Shaping a nanobody against a charged surface of UreE

A surface rich in charged side chains is a difficult thing to bind. Its arginines and carboxylates are already well solvated, and a partner that strips away their water must repay the cost with hydrogen bonds, salt bridges and close packing. The site considered here, a patch of strands and loops with a few hydrophobic residues among the charges, poses this problem. It belongs to the urease accessory protein UreE from a Nitrospinota bacterium, and the binder is a nanobody of 126 residues.

Target sequence, possibly one domain of the protein: MMIVVEEIRGKLSGNETRRVERVSLGWEDRLRSRQRVKSDCGTEIGIALPTGGVLREGDILFEDEERVVAVFAIDEDVLALHADSGAELARITYQVGNRHAPVSIGEGRVLTPYDSVIEEYFRKKNVRCERTREPFTHDFGAFHSHRH

Starting nanobody: QVQLVESGGGSVQAGGSLRLSCAASGNISSNYLMGWFRQAPGKEREGVAALFSRLGLTYYADSVKGRFTVSLDNAKNTVYLQMNSLKPEDTALYYCAAEKLTGSFRFLSVESYSYWGQGTQVTVSA

The two are predicted to dock like this:
Amino acid sequence: MMIVVEEIRGKLSGNETRRVERVSLGWEDRLRSRQRVKSDCGTEIGIALPTGGVLREGDILFEDEERVVAVFAIDEDVLALHADSGAELARITYQVGNRHAPVSIGEGRVLTPYDSVIEEYFRKKNVRCERTREPFTHDFGAFHSHRH
Amino acid sequence: QVQLVESGGGSVQAGGSLRLSCAASGNISSNYLMGWFRQAPGKEREGVAALFSRLGLTYYADSVKGRFTVSLDNAKNTVYLQMNSLKPEDTALYYCAAEKLTGSFRFLSVESYSYWGQGTQVTVSA
């Protein structure tokens, strides 16, 4: 019988003594309110959140006396765009968004999933670009999901 | 492969403080579970504290809560254990441990960690 998740009732915490099982998801999958997923141990889970519901890292999908099954972000291929000021950060963020690309906005940099065309554009504008592997979350993904 | 080197151990009187350091080779920041363990003579190795920095999660054994603090300095690739209000019962060889999370794990279980340092001795006198 497949576990079905209709709401998120908790977050992984510092009190957890049970075995933690990982459901490892990329950023796009974390925005899907309805999907089938597997934990890294093979546990099958049906996600059936209300429309606009999203998964966040640390969300508990299932728990019993022996284990807690929780959401973890995978490392993804991302482009980091570095900024030396808030004004520059804002301009970079706007330009990425204007291309309809997702963004994650941090201190002194913006992340977007790697795209060589975006990289070339910003390099020509003398923006410091770095291709790296790290977790990604679209800062406006939950907002878009609510509009469906 | 991750290599871990502990330092900062020593002797201190009860009520004193020590800060242990664990220098790591490679980048351990966001993808690793970091742990501090200890082993007193004649006892089994036990979990003291764990850190999963990506989620801002810190975990402490009940015996050290409120007295010990685990932290990470990303720039130095170093994990710290600040030990305050030390008691003679805290006397042990302290180990730093690390694991790149895959599958399942337990935060304070020795079996969840693959990489270990050599240990640093902490001795707390009455």

Residues are numbered sequentially along each chain, without an antibody numbering scheme. All structures here are models, and every effect on binding is a computed estimate that no experiment has checked.

The starting nanobody uses two loops. In CDR2, Phe52 packs on target Phe72, Leu55 on Glu57, Leu57 on Leu12 and Tyr59 on Gly14, while Arg54 forms salt bridges with target Glu57 and Asp75. In CDR3, Leu101, Ser104, Phe105 and Arg106 lie along the target segment from Thr17 to Arg22. Each variant is made from the best design so far, called the template, and compared with it. Mutations always refer to the nanobody.

The first variant, F107I in CDR3, is predicted to be neutral. Phe107 only grazes target Ser13, Glu16 and Val20, and isoleucine keeps just the light touch on Glu16. Elsewhere, nanobody Arg54 loses its salt bridge to Asp75. These contacts appear to contribute little, and the template is unchanged.

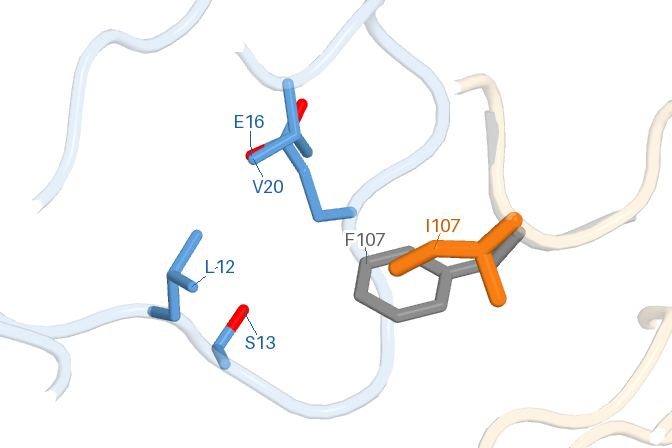
F107I near target Ser13, Glu16 and Val20, with the old side chain in gray, the new one in orange and target residues in blue. Only one of the repeated predictions is pictured each time, with dashes for its possible hydrogen bonds; the text counts only contacts that most of the models share.

L55Y, in CDR2, is predicted to be strongly deleterious. Leu55 packs against target Glu57, but with tyrosine there the nanobody has no reliable modeled placement. Without new contacts to inspect, we can only infer that a large, flat ring is a poor substitute for leucine's shape.

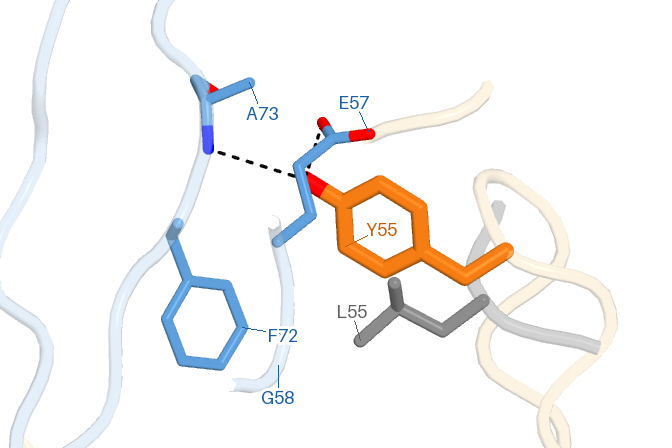
L55Y with target Glu57, Gly58, Phe72 and Ala73.

For L57A+G103S, the prediction is a strongly deleterious effect. In the template, Leu57 rests on target Leu12, and Gly103 lightly brushes Val20 through Arg22, Asp40 and Cys41. The variant yields no dependable complex. Alanine may give up useful hydrophobic contact, or serine may crowd a spot that suits glycine, but the pair cannot be separated.

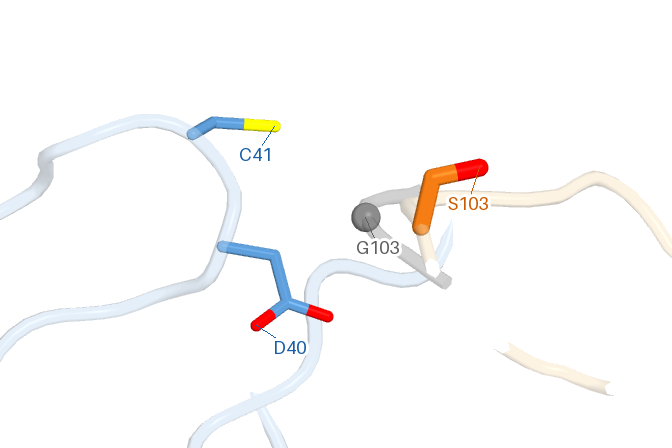
G103S beside target Asp40 and Cys41.

L55H is predicted to be strongly deleterious. The packing of leucine on target Glu57 again gives way to an uncertain binding position. A polar ring might seem a good neighbor for a carboxylate, but glutamate also has a nonpolar stem, which leucine may fit better than either histidine or tyrosine does.

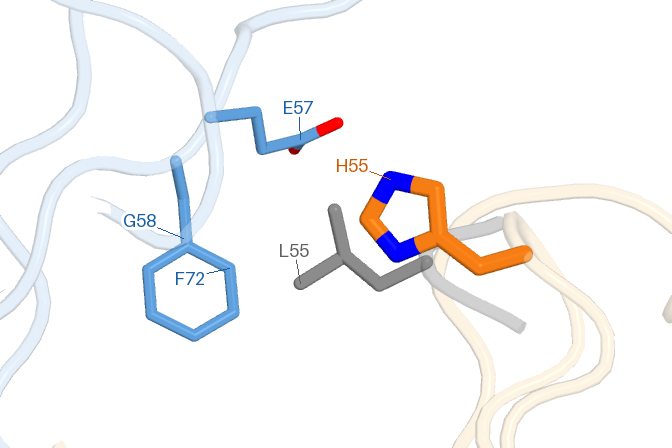
L55H, laid onto the earlier design's pose, with target Glu57, Gly58 and Phe72.

The prediction for R54K is strongly deleterious. Besides its salt bridges, Arg54 hydrogen bonds to the backbone of target Ala73 and packs on Glu57 and Pro135, despite the like charge of Arg22 nearby. With lysine, no convincing complex forms in the model. The charge is conserved, so the likely difference is arginine's reach and its flat guanidinium group, which can donate hydrogen bonds in several directions.

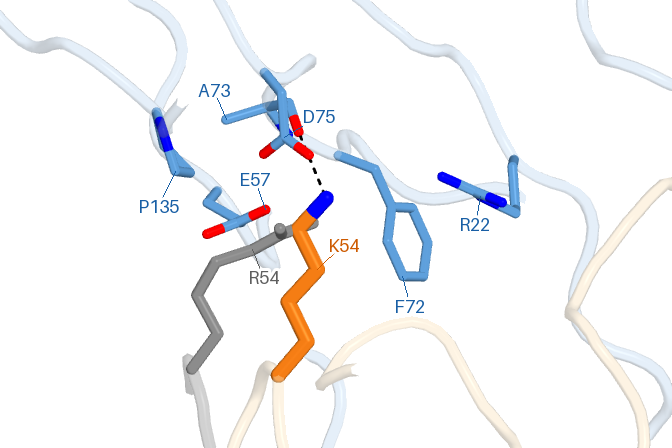
R54K among target Arg22, Glu57, Ala73, Asp75 and Pro135.

N31S+S104P is predicted to be beneficial. In CDR1, Asn31 barely reaches target Asp75, whereas Ser31 hydrogen bonds to it. Pro104 retains the serine's packing on target Arg19 and Glu21 and extends it to Asp40 and Cys41. The backbones of nanobody Thr102 and Gly103 gain hydrogen bonds to Arg22, although Arg54 lets go of Ala73 and Asp75.

Proline restricts backbone rotation and may hold CDR3 in a useful shape, while a hydroxyl is a natural partner for aspartate. Neither mutation is tested alone, so the credit belongs to the pair. This variant becomes the template.

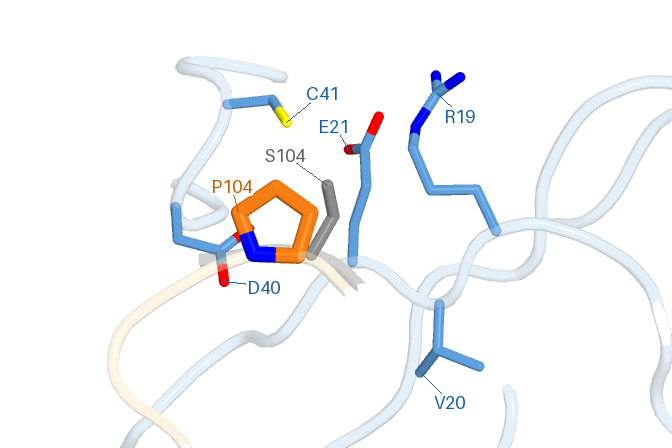
S104P with target Arg19, Glu21, Asp40 and Cys41.

S31D+L55V is predicted to have a strongly deleterious effect. The template's contacts from Ser31 to target Asp75 and from Leu55 to Glu57 are both at stake, and the variant cannot be placed with confidence. Aspartate would face another negative charge, and valine is shorter than leucine. Either could be responsible.

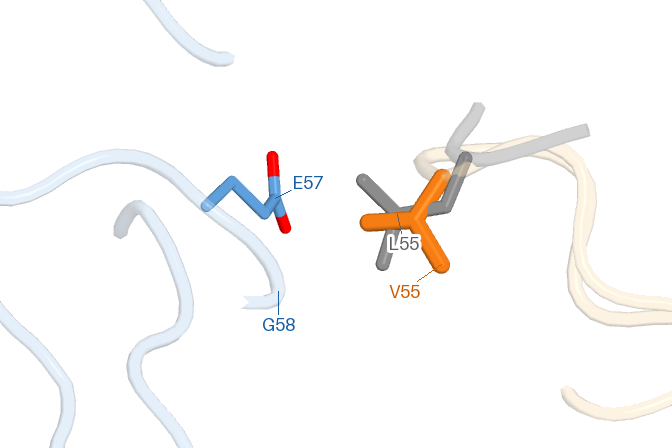
L55V beside target Glu57 and Gly58.

With R106L, the predicted effect is deleterious. Arg106 packs on target Arg18 and Arg19 and hydrogen bonds to the backbone of Thr17. Leucine keeps the packing, loses the hydrogen bond and removes a positive charge close to Arg19. Relieving that repulsion is apparently not enough, perhaps because a long, flexible side chain with a charged tip suits this polar surface better.

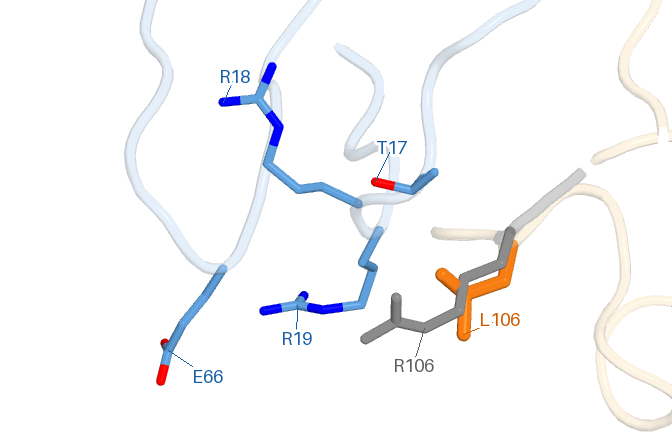
R106L with target Thr17, Arg18 and Arg19.

L55I+T102W is predicted to be strongly deleterious. Ile55 still packs on target Glu57, but the backbone hydrogen bond from position 102 to Arg22 disappears, and tryptophan scarcely meets that residue. The bulky ring may disturb CDR3, or isoleucine's branch next to the backbone may fit poorly in CDR2. Keeping a contact does not establish that a mutation is harmless.

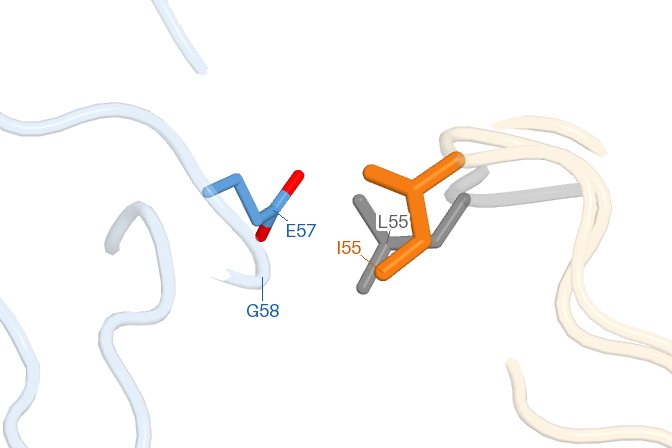
L55I beside target Glu57 and Gly58.

For G103V+F105I, the prediction is strongly deleterious. Val103 loses glycine's backbone hydrogen bond to target Arg22 and only skims Arg22 and Asp40. Ile105 preserves the main-chain hydrogen bond with Val20 but loses the phenyl ring's packing on Val20, Arg22 and Phe72. Both losses are plausible causes, and the surviving backbone pairing does not make up for them.

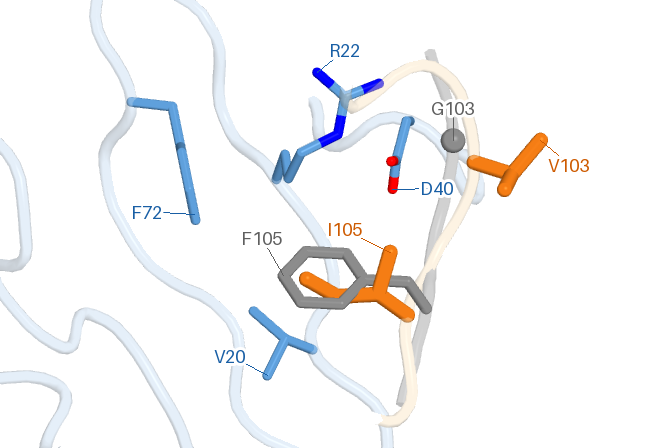
F105I and G103V with target Val20, Arg22, Asp40 and Phe72.

F107A is predicted to be beneficial. In the current template Phe107 packs on target Glu16 and Val20, whereas alanine makes no persistent contact, and nanobody Tyr59 also loses its packing on Asn15. Contacts alone do not explain the gain. Removing bulk may let the loop settle more comfortably, a relief that the still sizable isoleucine did not provide in the earlier template. The mutation is carried forward, so the template now holds N31S+S104P+F107A.

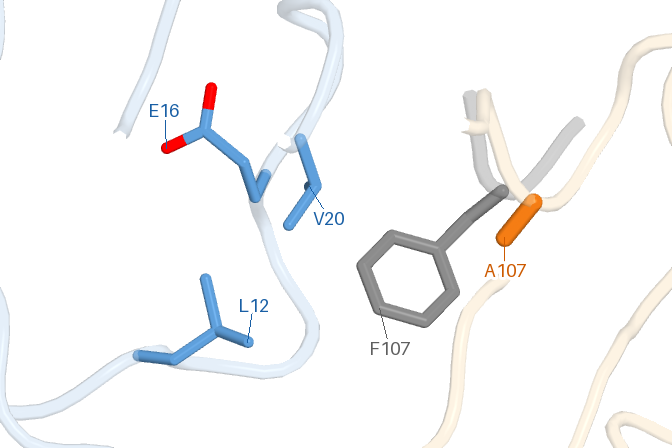
F107A near target Leu12, Glu16 and Val20.

The predicted effect of S112T is neutral. Neither serine nor threonine at this CDR3 position has a lasting contact with the target, so the extra methyl group presumably has nothing to act on. The template keeps serine.

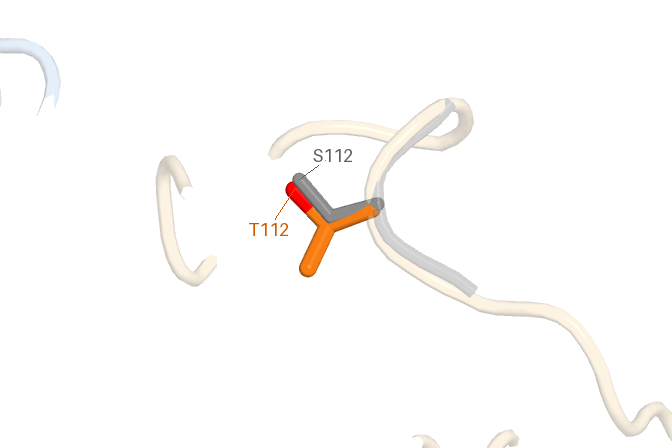
S112T, with no target residue close enough to be drawn.

S30N+F52L is predicted to be neutral. Position 30 loses a faint contact with target Pro135, and Ser31 loses its hydrogen bond to Asp75. Leu52 packs on target Phe72 as phenylalanine did, and nanobody Leu55 now joins it. Two aliphatic side chains seem able to cover what one ring covered, but with no net gain the pair is not retained.

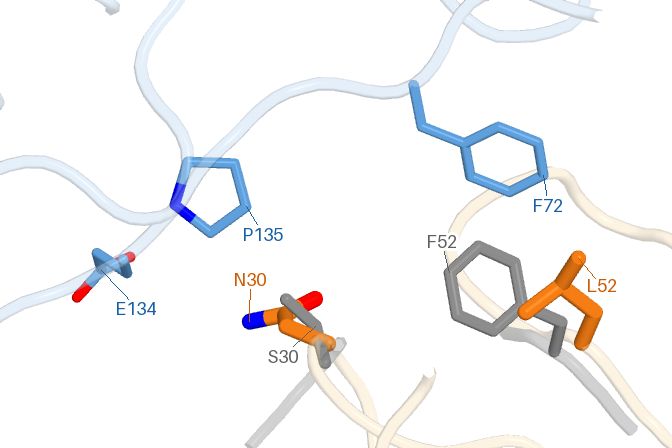
F52L and S30N with target Phe72, Glu134 and Pro135.

For S30N alone, the prediction is neutral. Asparagine, like serine, just brushes target Pro135, which suggests that this position lies at the rim of the interface. The result also makes it unlikely that S30N masked a large effect of F52L. The template stays as it is.

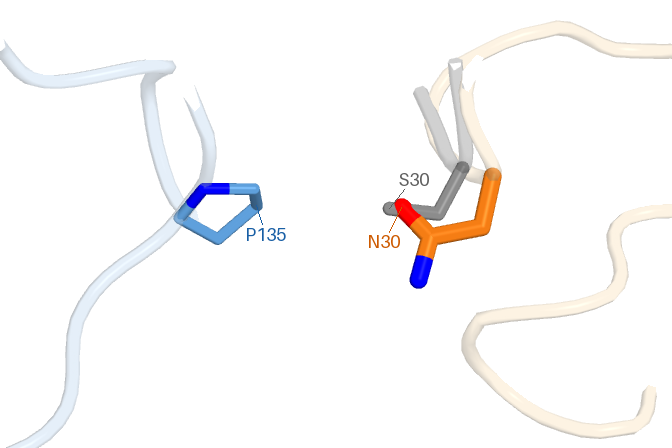
S30N near target Pro135.

F52L+S53P is predicted to have a neutral effect. This time Leu52 makes only slight contact with target Phe72, and Leu55 again moves in to pack on it. Position 53 has no steady target contact as either serine or proline. The neighboring leucine may be compensating for the lost ring, and neither mutation is adopted.

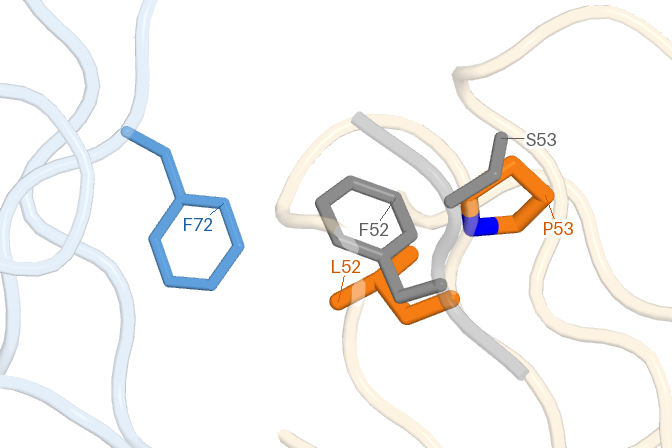
F52L and S53P with target Phe72.

R106Y is predicted to be deleterious. Tyrosine packs on target Arg18 and Arg19 just as arginine does, and it removes the like charge near Arg19. In this template Arg106 shows no hydrogen bond to Thr17, so that bond cannot be the general reason arginine outperforms its replacements. The contacts leave the preference unexplained, though flexibility and solvation remain possibilities.

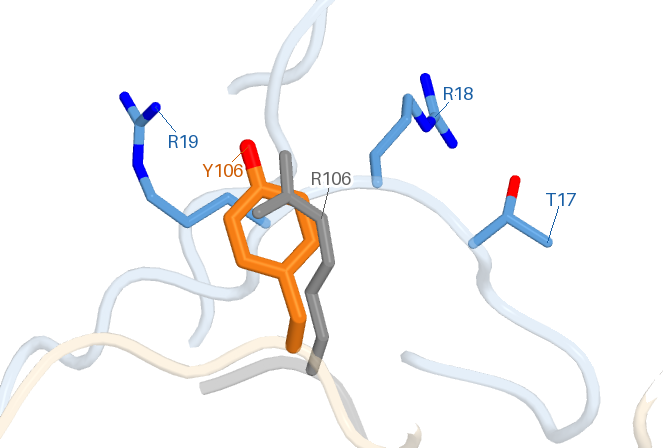
R106Y with target Thr17, Arg18 and Arg19.

The prediction for L101Y+F105V is strongly deleterious. Leu101 packs on target Arg22 and bonds to it through its backbone, while Phe105 lies across Val20, Arg22 and Phe72. With both replaced, the model finds no trustworthy arrangement of the two proteins. Valine may be too small to span that patch, as the variant containing F105I also suggests, but tyrosine could share the blame.

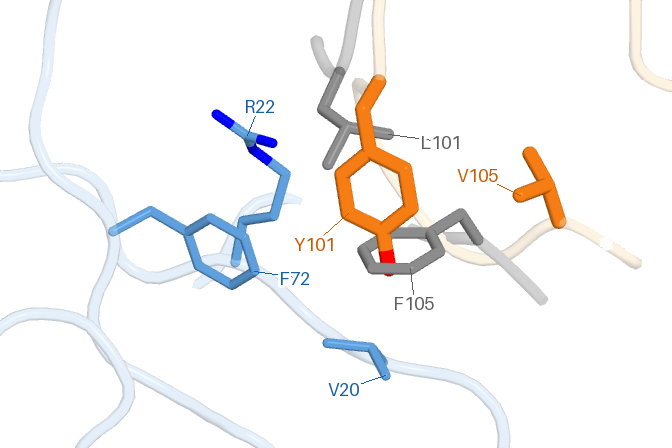
F105V and L101Y with target Val20, Arg22 and Phe72.

M34L, in CDR1, is predicted to be neutral. Neither side chain maintains contact with the target, and exchanging one hydrophobic residue for another of similar size probably changes little. The template keeps methionine.

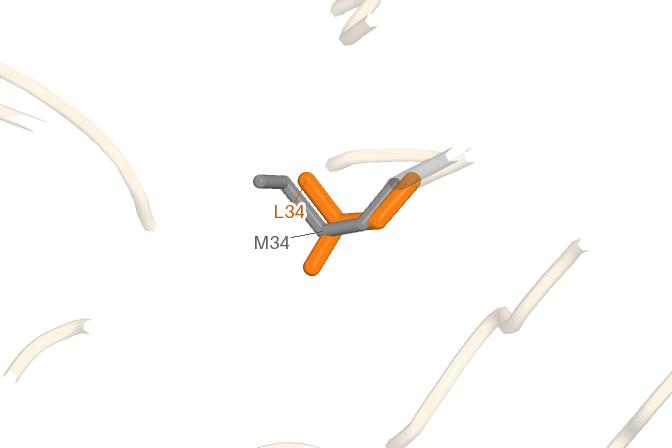
M34L, which has no target residue near enough to be drawn.

The best design overall is therefore N31S+S104P+F107A. It is predicted to bind far better than the starting nanobody, with moderate confidence in the modeled interface.

Final nanobody: QVQLVESGGGSVQAGGSLRLSCAASGNISSSYLMGWFRQAPGKEREGVAALFSRLGLTYYADSVKGRFTVSLDNAKNTVYLQMNSLKPEDTALYYCAAEKLTGPFRALSVESYSYWGQGTQVTVSA

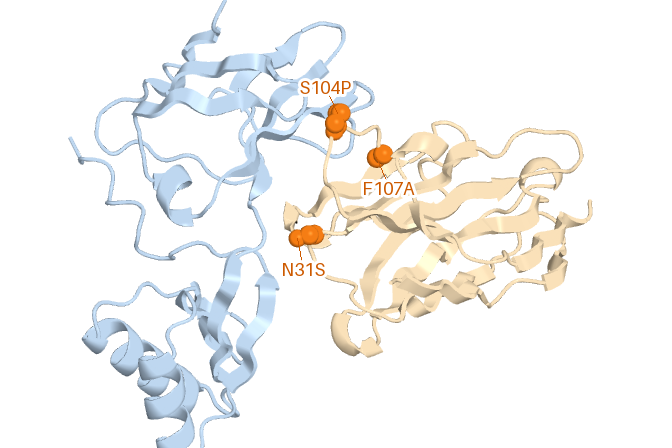
The whole final complex, with the target in pale blue, the nanobody in pale orange and the side chains that differ from the start as orange spheres.

The predictions favor a binder that lays CDR3 along the target segment from Arg18 to Arg22. The backbones of Leu101 and Phe105 hydrogen bond to target Arg22 and Val20, and the Phe105 ring covers Val20, Arg22 and Phe72. Glycine at 103 and proline at 104, the latter reaching target Asp40 and Cys41, complete this stretch, although the evidence for all four positions comes from paired mutations. Arginine is preferred to leucine or tyrosine at 106 despite the nearby positive charge, and a small side chain is favored at 107.

In CDR2, the predictions favor arginine at 54 for its salt bridge to target Glu57 and packing on Pro135, and leucine at 55 against Glu57. Position 52 accepts phenylalanine or leucine facing target Phe72, while Leu57 covers Leu12 and Ser13, and Tyr59 rests on Gly14. Target Asp75 is met by a hydrogen bond from Ser31 and a salt bridge from Lys100, the latter never tested by mutation. The mutations tried at 30, 34, 53 and 112 make little difference.

The clearest changes to avoid, according to the models, are lysine at 54 and rings at 55. Paired variants also argue for caution with a negative charge at 31, a shorter side chain at 57, added bulk from 101 to 103, and valine or isoleucine at 55 or 105. On this surface, the predictions favor a close match of side-chain shape over simply preserving charge or adding contact.